# Shaping a minibinder against a bacterial toxin-domain protein

The target is a bacterial protein containing a polymorphic toxin type 47 domain; the sequence here may be just one domain of it.

Target sequence: MWVHNCKTALRYTLKPQDLDWRGTGKTWRDAVDLAFKKTGVNKEEFSASKWAKDENGKSFPVEWRSKNGAEVSIDYPHYGVDRNGNWASGPDAPHVGWQTPGKNNTVGHIILDEVPFGRPRNK

Starting minibinder, 83 residues: MSEKYYKIIEKKSLEELKYELRKNKKLLNFVRRFGLILWLLGDISSEEYEEYEKLFKKAVKTGSDEDLEKLIKLVKKIIKRIR

A model of the two together, with the target as the first chain:
């Protein structure tokens, strides 16, 4: 039975454009590829804009941006609430994010069981 | 994926490819997305992808013979390895 609890306001709620791939066997590589497609911007318009290092100092790409403002990212779980107690951050699970270009862009996420590297946020 | 661009890069000289990358936007666009696609497929490491991105960005920024040659040499090396 679905159980409502107080933590729904303190947890990320999937948006209509989000995908939940947990338990599907689909990979973070598949998610990154789909994220690029979801932006509506061709891959040749993107450059890797952020790199993260693992504990051994090895560098991995975790963010791409296009000049017109589209973005794809690989992220560790986020955490954040606003002053009213409403969730004000991205997903509290490993994910790949995508964002269409422009001021009125769409932001979406593909939720995963794991990512091998990501942008650190709530450390 | 178009075999046309593999043949162009594999068969043409360094001088010809420098000219082509300056003039042929479709070839430049192929080279831009090629590094990312290879990384997504697992055909190049994150380390090699980082070098690819740096060389591509530099070559586009400067347009110099030296920077284009470094990029072309890396692309030729990768194509020879995966074919």
């Amino acid at each position: 039975m679905w159980v409502h609890n107080c933590k729904t306001a303190l947890r990320y709620t999937l948006k209509p454009q989000d995908l939940d791939w947990r338990g599907t066997g689909k990979t973070w590589r598949d998610a990154v590829d789909l994220a690029f497609k979801k932006t509506g911007v061709n891959k040749e318009e993107f450059s890797a804009s952020k790199w993260a290092k693992d504990e051994n100092g090895k560098s991995f790409p975790v963010e791409w941006r296009s000049k017109n403002g589209a973005e794809v990212s690989i992220d560790y779980p986020h955490y954040g609430v606003d002053r009213n107690g409403n969730w004000a951050s991205g997903p509290d699970a490993p994910h790949v994010g995508w964002q269409t270009p422009g001021k009125n862009n769409t932001v979406g996420h593909i939720i995963l069981d794991e990512v091998p590297f990501g942008r650190p946020r709530n450390k | 994926m178009s075999e046309k661009y593999y043949k162009i890069i594999e068969k043409k000289s360094l001088e010809e490819l420098k000219y082509e990358l300056r003039k042929n936007k479709k070839l430049l666009n192929f080279v831009r997305r090629f590094g990312l696609i290879l990384w997504l497929l697992g055909d190049i490491s994150s380390e090699e992808y980082e070098e690819y991105e740096k060389l591509f960005k530099k070559a586009v920024k400067t347009g110099s013979d030296e920077d284009l040659e470094k990029l072309i040499k890396l692309v030729k090396k990768i194509i020879k390895r995966i074919r």

The site spans helices and strands of the target. It combines nonpolar side chains, including Trp28, Phe36, Trp51, Pro61 and Trp64, with a charged stretch of Lys43, Glu44 and Glu45. The binder meets it with helices 3 and 4.

Nothing here is measured in the lab: every structure and outcome is a computational prediction. Each design is built from and compared with the reference, the best binder so far, initially the starting sequence.

## 1. Arg32→Gln/Lys57→Ile

Binder Arg32, in helix 3, lies against target Glu44 and hydrogen-bonds to its backbone; Lys57, in helix 4, bonds to the backbone of target Ala48. Given these replacements, the design is expected to fall far short of the reference in binding. No reliable pose emerges, perhaps because isoleucine's side chain cannot hydrogen-bond and glutamine lacks arginine's reach and charge.

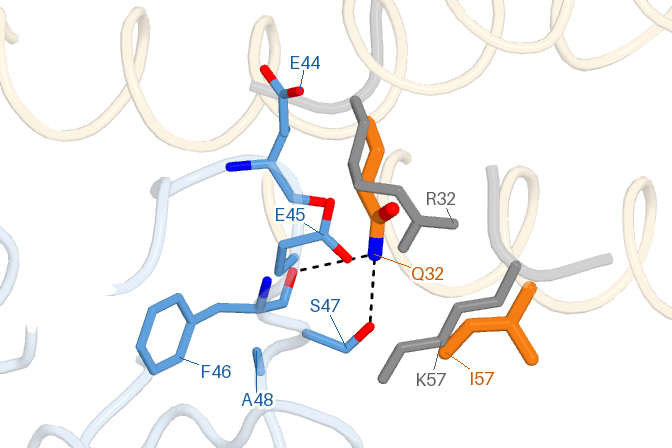
Arg32→Gln/Lys57→Ile, with old side chains gray, new ones orange, and target residues Glu44 through Ala48 blue. The close-ups each come from a single predicted structure, whose polar contacts are dashed; some don't hold up in repeat predictions, and the text doesn't count them.

## 2. Arg33→Gln/Leu36→Phe

The binder is altered in helix 3, where Arg33 touches target Lys43 and salt-bridges Glu44, and Leu36 nestles among target Phe36, Lys43 and Trp64. Its predicted grip is greatly loosened. The complex becomes uncertain; I suspect the bulkier ring fits poorly, but the replacements cannot be separated.

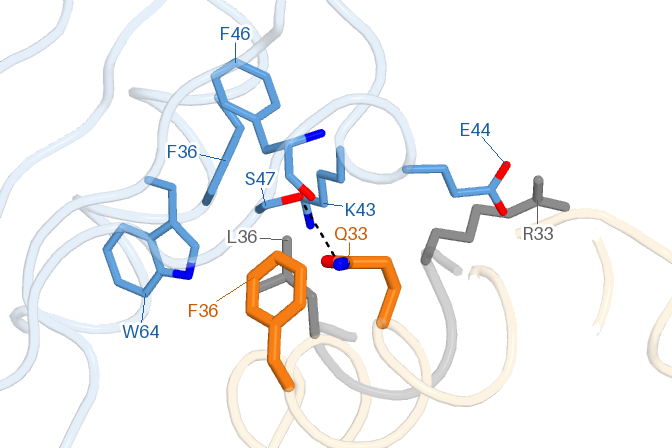
Arg33→Gln/Leu36→Phe beside target Phe36, Lys43, Glu44 and Trp64.

## 3. Tyr6→Leu/Asn29→Lys

Binder Tyr6, in helix 1, makes no lasting contact, while Asn29, in helix 3, rests on target Glu44. Predicted binding after these replacements is improved, and this becomes the reference.

Leu6 stays off the target and Lys29 still touches Glu44. Binder Arg32 trades its Glu44 backbone bond for bonds to target Ser47 and the Phe46 backbone, and binder Arg33 now sits near target Lys43. Lysine plausibly suits the acidic patch, though Leu6 could contribute indirectly.

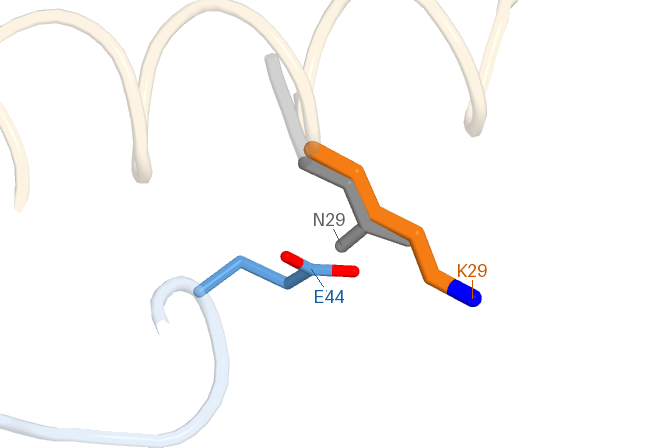
Asn29→Lys beside target Glu44.

## 4. Arg32→Glu/Glu50→Asp

Binder Arg32 engages target Glu44, Phe46 and Ser47, and Glu50, in helix 4, leans on target Trp51. My read of the prediction is a large loss in affinity. Neither new residue holds a contact, and the pose shifts: binder Leu36 leaves target Phe36 and Trp64, while binder Leu40 reaches Trp64. Glu32 is probably repelled by Glu44, and aspartate may be too short for Trp51.

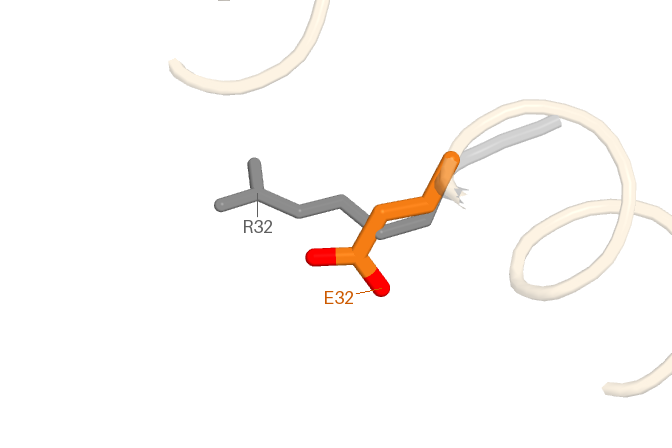
Arg32→Glu, with the old binder laid onto the new pose and no target residue close enough to draw.

## 5. Arg32→Glu/Leu40→Ile/Glu50→Lys

Binder Arg32 and Glu50 start with those same contacts. Leu40, in helix 3, touches target Val32 and Lys43 and makes a backbone hydrogen bond to target Arg29. This set is predicted to underperform the reference badly. There is no trustworthy pose to inspect; either charge reversal could be responsible, as could isoleucine's different branching.

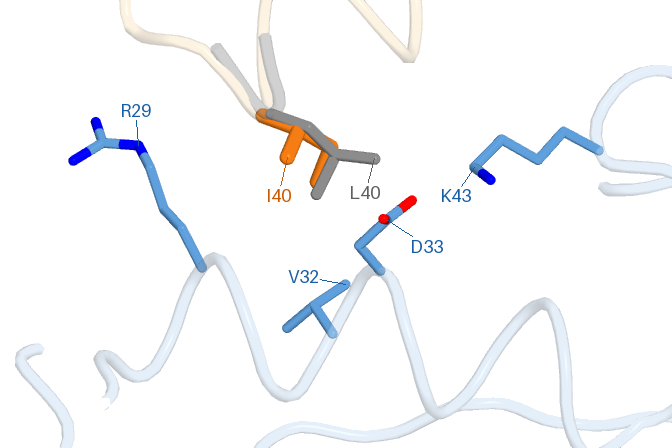
Leu40→Ile, laid onto the earlier pose, near target Arg29, Val32, Asp33 and Lys43.

## 6. Leu36→Tyr/Trp39→Met

Binder Leu36 meets target Phe36, Lys43 and Trp64; one turn along, Trp39 sits against target Trp28, Pro61, Trp64 and Phe117. With both replaced, binding is expected to fall well below the reference. The binder cannot be placed with confidence. Tyrosine may crowd its spot while methionine underfills the neighboring one.

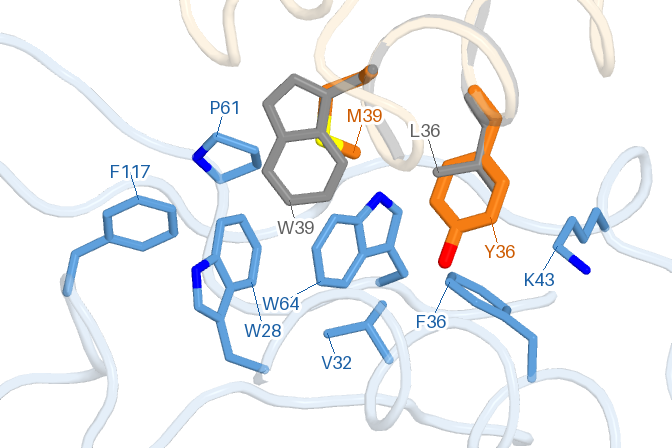
Leu36→Tyr/Trp39→Met, laid onto the earlier pose, among target Trp28, Phe36, Trp64 and Phe117.

## 7. Arg33→Ala

The binder gives up Arg33, which salt-bridges target Glu44 but also lies close to the positive Lys43. Its modelled grip is thereby tightened, making this the reference.

Ala33 still touches both target residues. Binder Lys29 gains a salt bridge to target Glu45, while Arg32 loses its bond to target Ser47. Relief from like-charge repulsion seems to outweigh the bridge sacrificed, a reason to judge any salt bridge together with its neighbors.

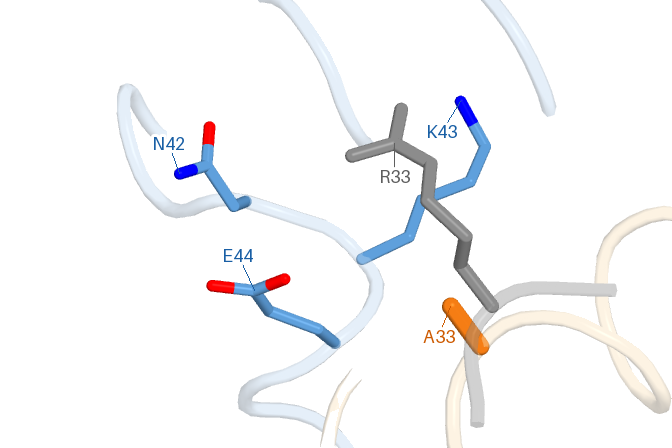
Arg33→Ala beside target Asn42, Lys43 and Glu44.

## 8. Trp39→Met/Glu50→Leu

Binder Trp39 occupies the target's aromatic cluster, and Glu50 touches target Trp51. I read the computed result as a steep drop in affinity. No dependable complex forms. Methionine is nonpolar but probably cannot supply tryptophan's broad face, although Leu50 may share the blame.

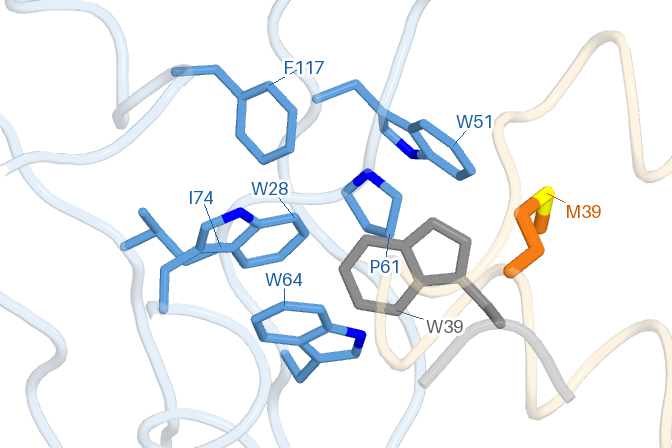
Trp39→Met among target Trp28, Pro61, Trp64 and Phe117.

## 9. Leu40→Val/Glu47→Tyr/Glu50→Asn

Binder Leu40 contacts target Val32 and Lys43; in helix 4, Glu47 salt-bridges target Lys58 and Glu50 meets target Trp51. In predicted binding, this set trails the reference by a wide margin. The pose is unresolved. Shorter side chains at 40 and 50 and the missing charge at 47 are all plausible causes.

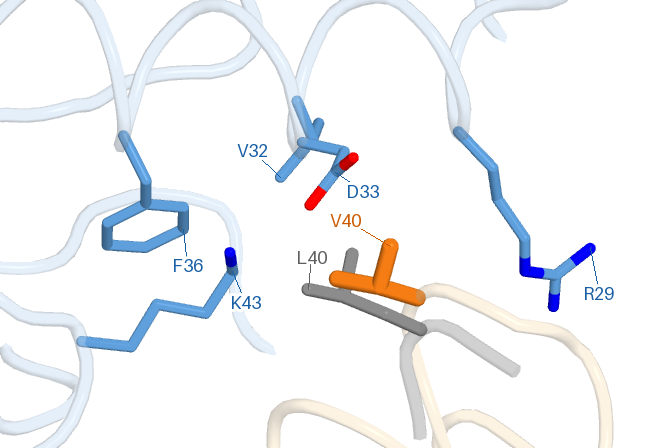
Leu40→Val near target Arg29, Val32, Phe36 and Lys43.

## 10. Leu27→Phe/Arg32→Lys/Ile72→Leu

Binder Leu27, in helix 3, and Ile72, in helix 5, have no persistent target partners, and Arg32 now merely rests on target Glu44. This set is predicted to outperform the reference and takes its place.

Phe27 and Leu72 remain outside the interface. Lys32 keeps the packing and hydrogen-bonds to target Ser47 and the Glu44 backbone. Lysine may fit these acceptors better while preserving the positive charge, but the other replacements could help through the binder's fold.

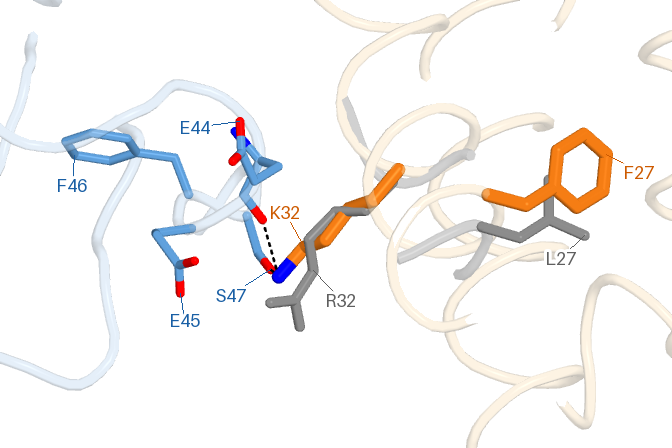
Leu27→Phe/Arg32→Lys with target Glu44 through Ser47.

## 11. Ile37→Val/Glu66→Lys

Binder Ile37, in helix 3, only grazes target Lys43, and Glu66, in helix 5, has no regular contact. The design is expected to equal the reference in binding and is not kept. Val37 still brushes Lys43 and Lys66 finds no partner, which probably explains the indifference.

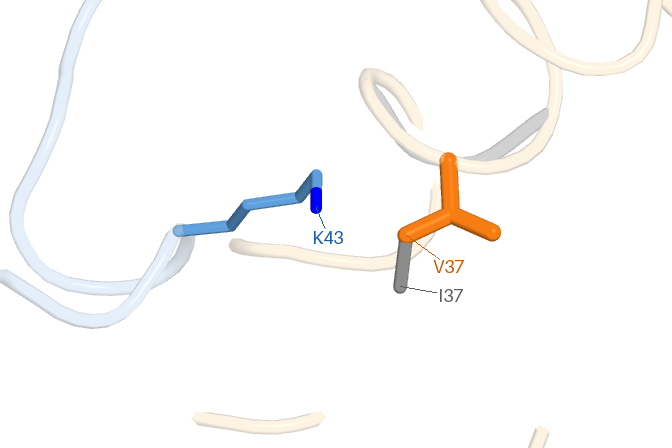
Ile37→Val beside target Lys43.

## 12. Trp39→Gln

The binder changes only at Trp39, the partner of target Trp28, Pro61, Trp64 and Phe117. Its computed grip is drastically loosened. No credible pose remains, and here a single replacement is responsible. A smaller, polar amide presumably cannot cover this nonpolar surface as the indole does, consistent with both methionine designs.

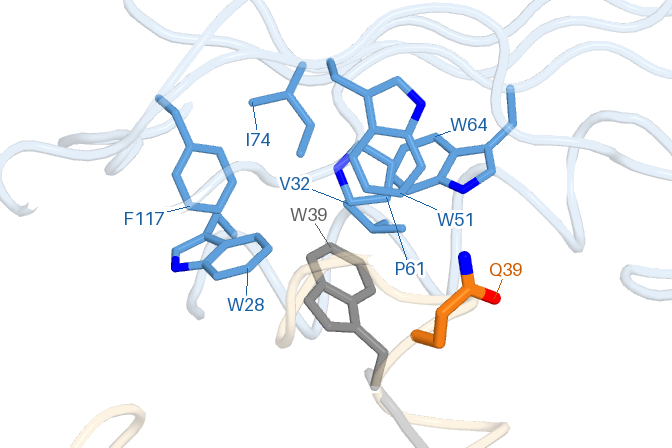
Trp39→Gln among target Trp28, Pro61, Trp64 and Phe117.

## 13. Lys12→Met/Lys26→Glu/Lys61→Glu

These binder lysines lie in a loop, helix 3 and helix 4 respectively, none steadily touching the target. Predicted binding afterward is essentially unchanged, so the reference stays. The new residues also lack partners. Binder Lys32 switches from the backbone of target Glu44 to that of Phe46, apparently an even trade.

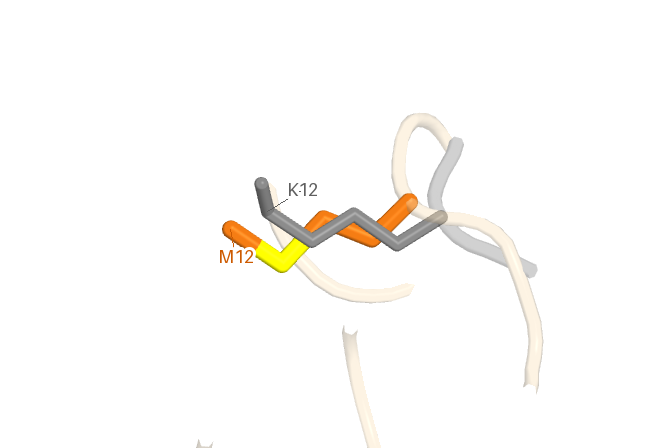
Lys12→Met, with no target residue near enough to show.

## 14. Gly35→Pro/Val60→Glu

Neither binder Gly35, in helix 3, nor Val60, in helix 4, maintains a target contact. My read of the model is a loss in affinity. The new residues make no lasting contact either, yet binder Lys32 loses its hydrogen bonds to target Glu44 and Ser47, and Glu50 loses one to target Ser59. Proline, lacking an amide hydrogen, may distort helix 3, though Glu60 cannot be excluded.

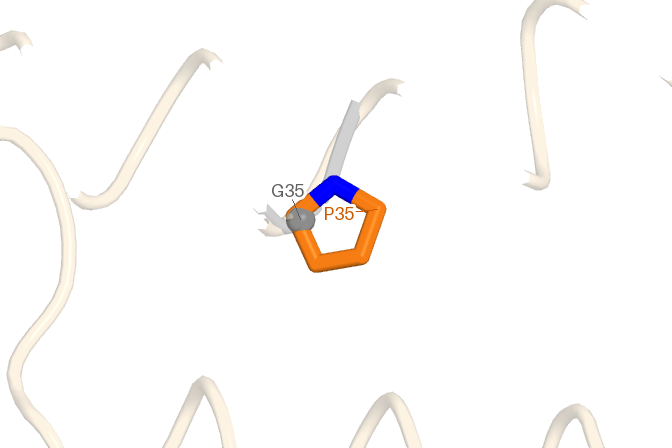
Gly35→Pro, with no target residue within drawing range.

## 15. Lys61→Glu

Binder Lys61, which has no steady partner on the target, is now replaced alone. The design roughly matches the reference in predicted binding and is set aside. Glu61 stays off the target; binder Lys32 again switches to the target's Phe46 backbone, and Glu50 loses its bond to target Ser59, suggesting that bond matters little.

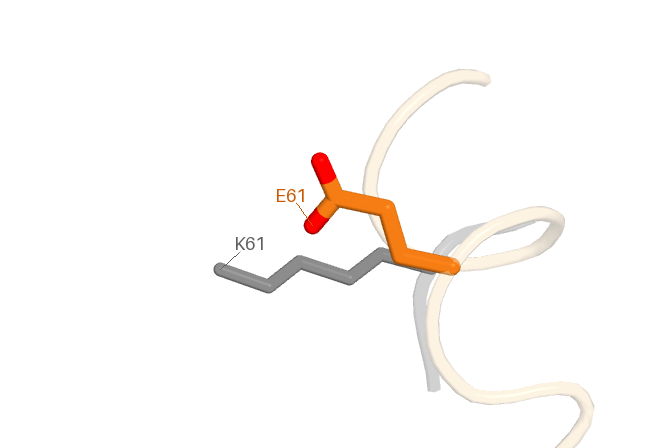
Lys61→Glu, with no target residue close enough to appear.

## 16. Lys7→Glu

Binder Lys7, in helix 1, lies outside the interface. Given this charge reversal, binding is expected to be about level with the reference, which stands. Glu7 gains no contact, so its charge is probably of little consequence to the target.

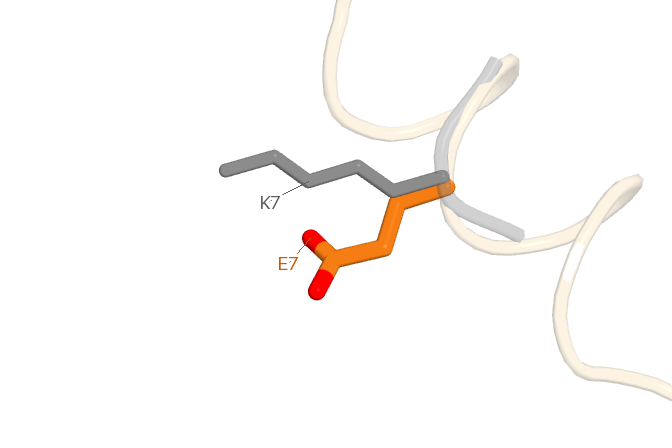
Lys7→Glu, with no target residue nearby to draw.

## 17. Lys29→His/Ser46→Tyr

The binder is altered at Lys29, against target Glu44, and at Ser46 in helix 4, against target Phe60. Its predicted grip is much weakened. The model settles on no convincing pose. Tyrosine may be too large for serine's space, and histidine gives up most of the positive charge.

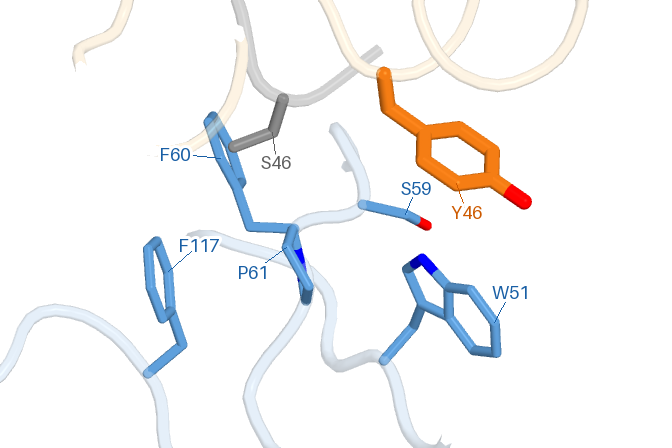
Ser46→Tyr near target Trp51, Ser59, Phe60 and Pro61.

## 18. Ile37→Asp/Glu53→Ile

Binder Ile37 skims target Lys43, while Glu53, in helix 4, touches target Ala48 and hydrogen-bonds to its backbone. Modelled binding after these replacements is reduced.

Asp37 salt-bridges Lys43 and Ile53 meets target Trp51, but the Ala48 bond is gone. Binder Ala33 and Leu40 also part from Lys43, and Glu50 loses its bond to target Ser59. The new contacts apparently fail to repay those losses.

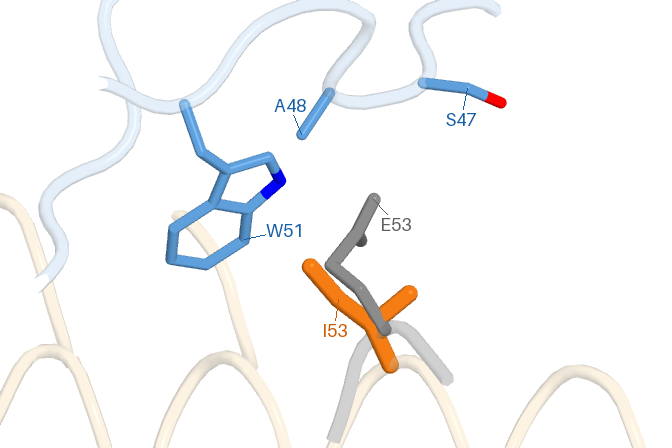
Glu53→Ile near target Ser47, Ala48 and Trp51.

## What this target wants from a binder

Design 10 is the best overall and is predicted to bind far better than the start. It carries Tyr6→Leu/Leu27→Phe/Asn29→Lys/Arg32→Lys/Arg33→Ala/Ile72→Leu.

Final sequence: MSEKYLKIIEKKSLEELKYELRKNKKFLKFVKAFGLILWLLGDISSEEYEEYEKLFKKAVKTGSDEDLEKLLKLVKKIIKRIR

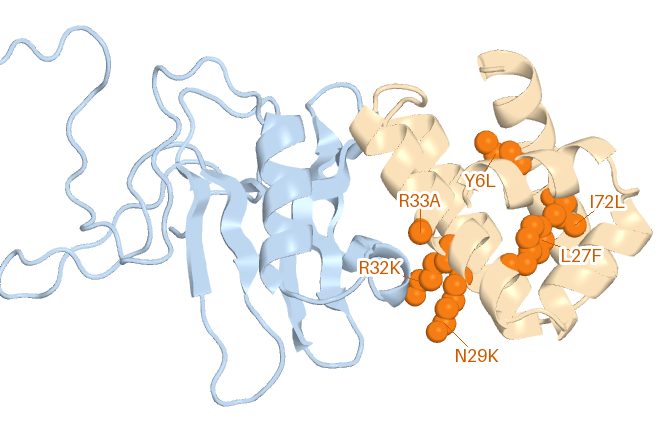
The final complex, with the target pale blue, the binder pale orange and side chains that differ from the start as orange spheres.

The predictions favor a closely fitted nonpolar center. The clearest requirement is binder Trp39 against the target's aromatic cluster. Leu36 and Leu40 accompany it, though they are only ever replaced alongside other residues. Binder Tyr49, never varied, lies against target Trp51, Pro61 and Trp64 and hydrogen-bonds to the last.

Near target Glu44, the predictions favor lysines at binder positions 29 and 32, with a small, neutral alanine at 33 beside target Lys43. Along the target's strands, they favor keeping the binder's small Ser46 and its charged Glu47, Glu50, Glu53 and Lys57, again on evidence from combined replacements.

Outlying binder positions such as 7 and 61 tolerate charge reversal. The predictions discourage shrinking Trp39 or restoring arginine at 33 and, less cleanly, an acid at 32, aromatic bulk at 36 or 46, and proline within helix 3.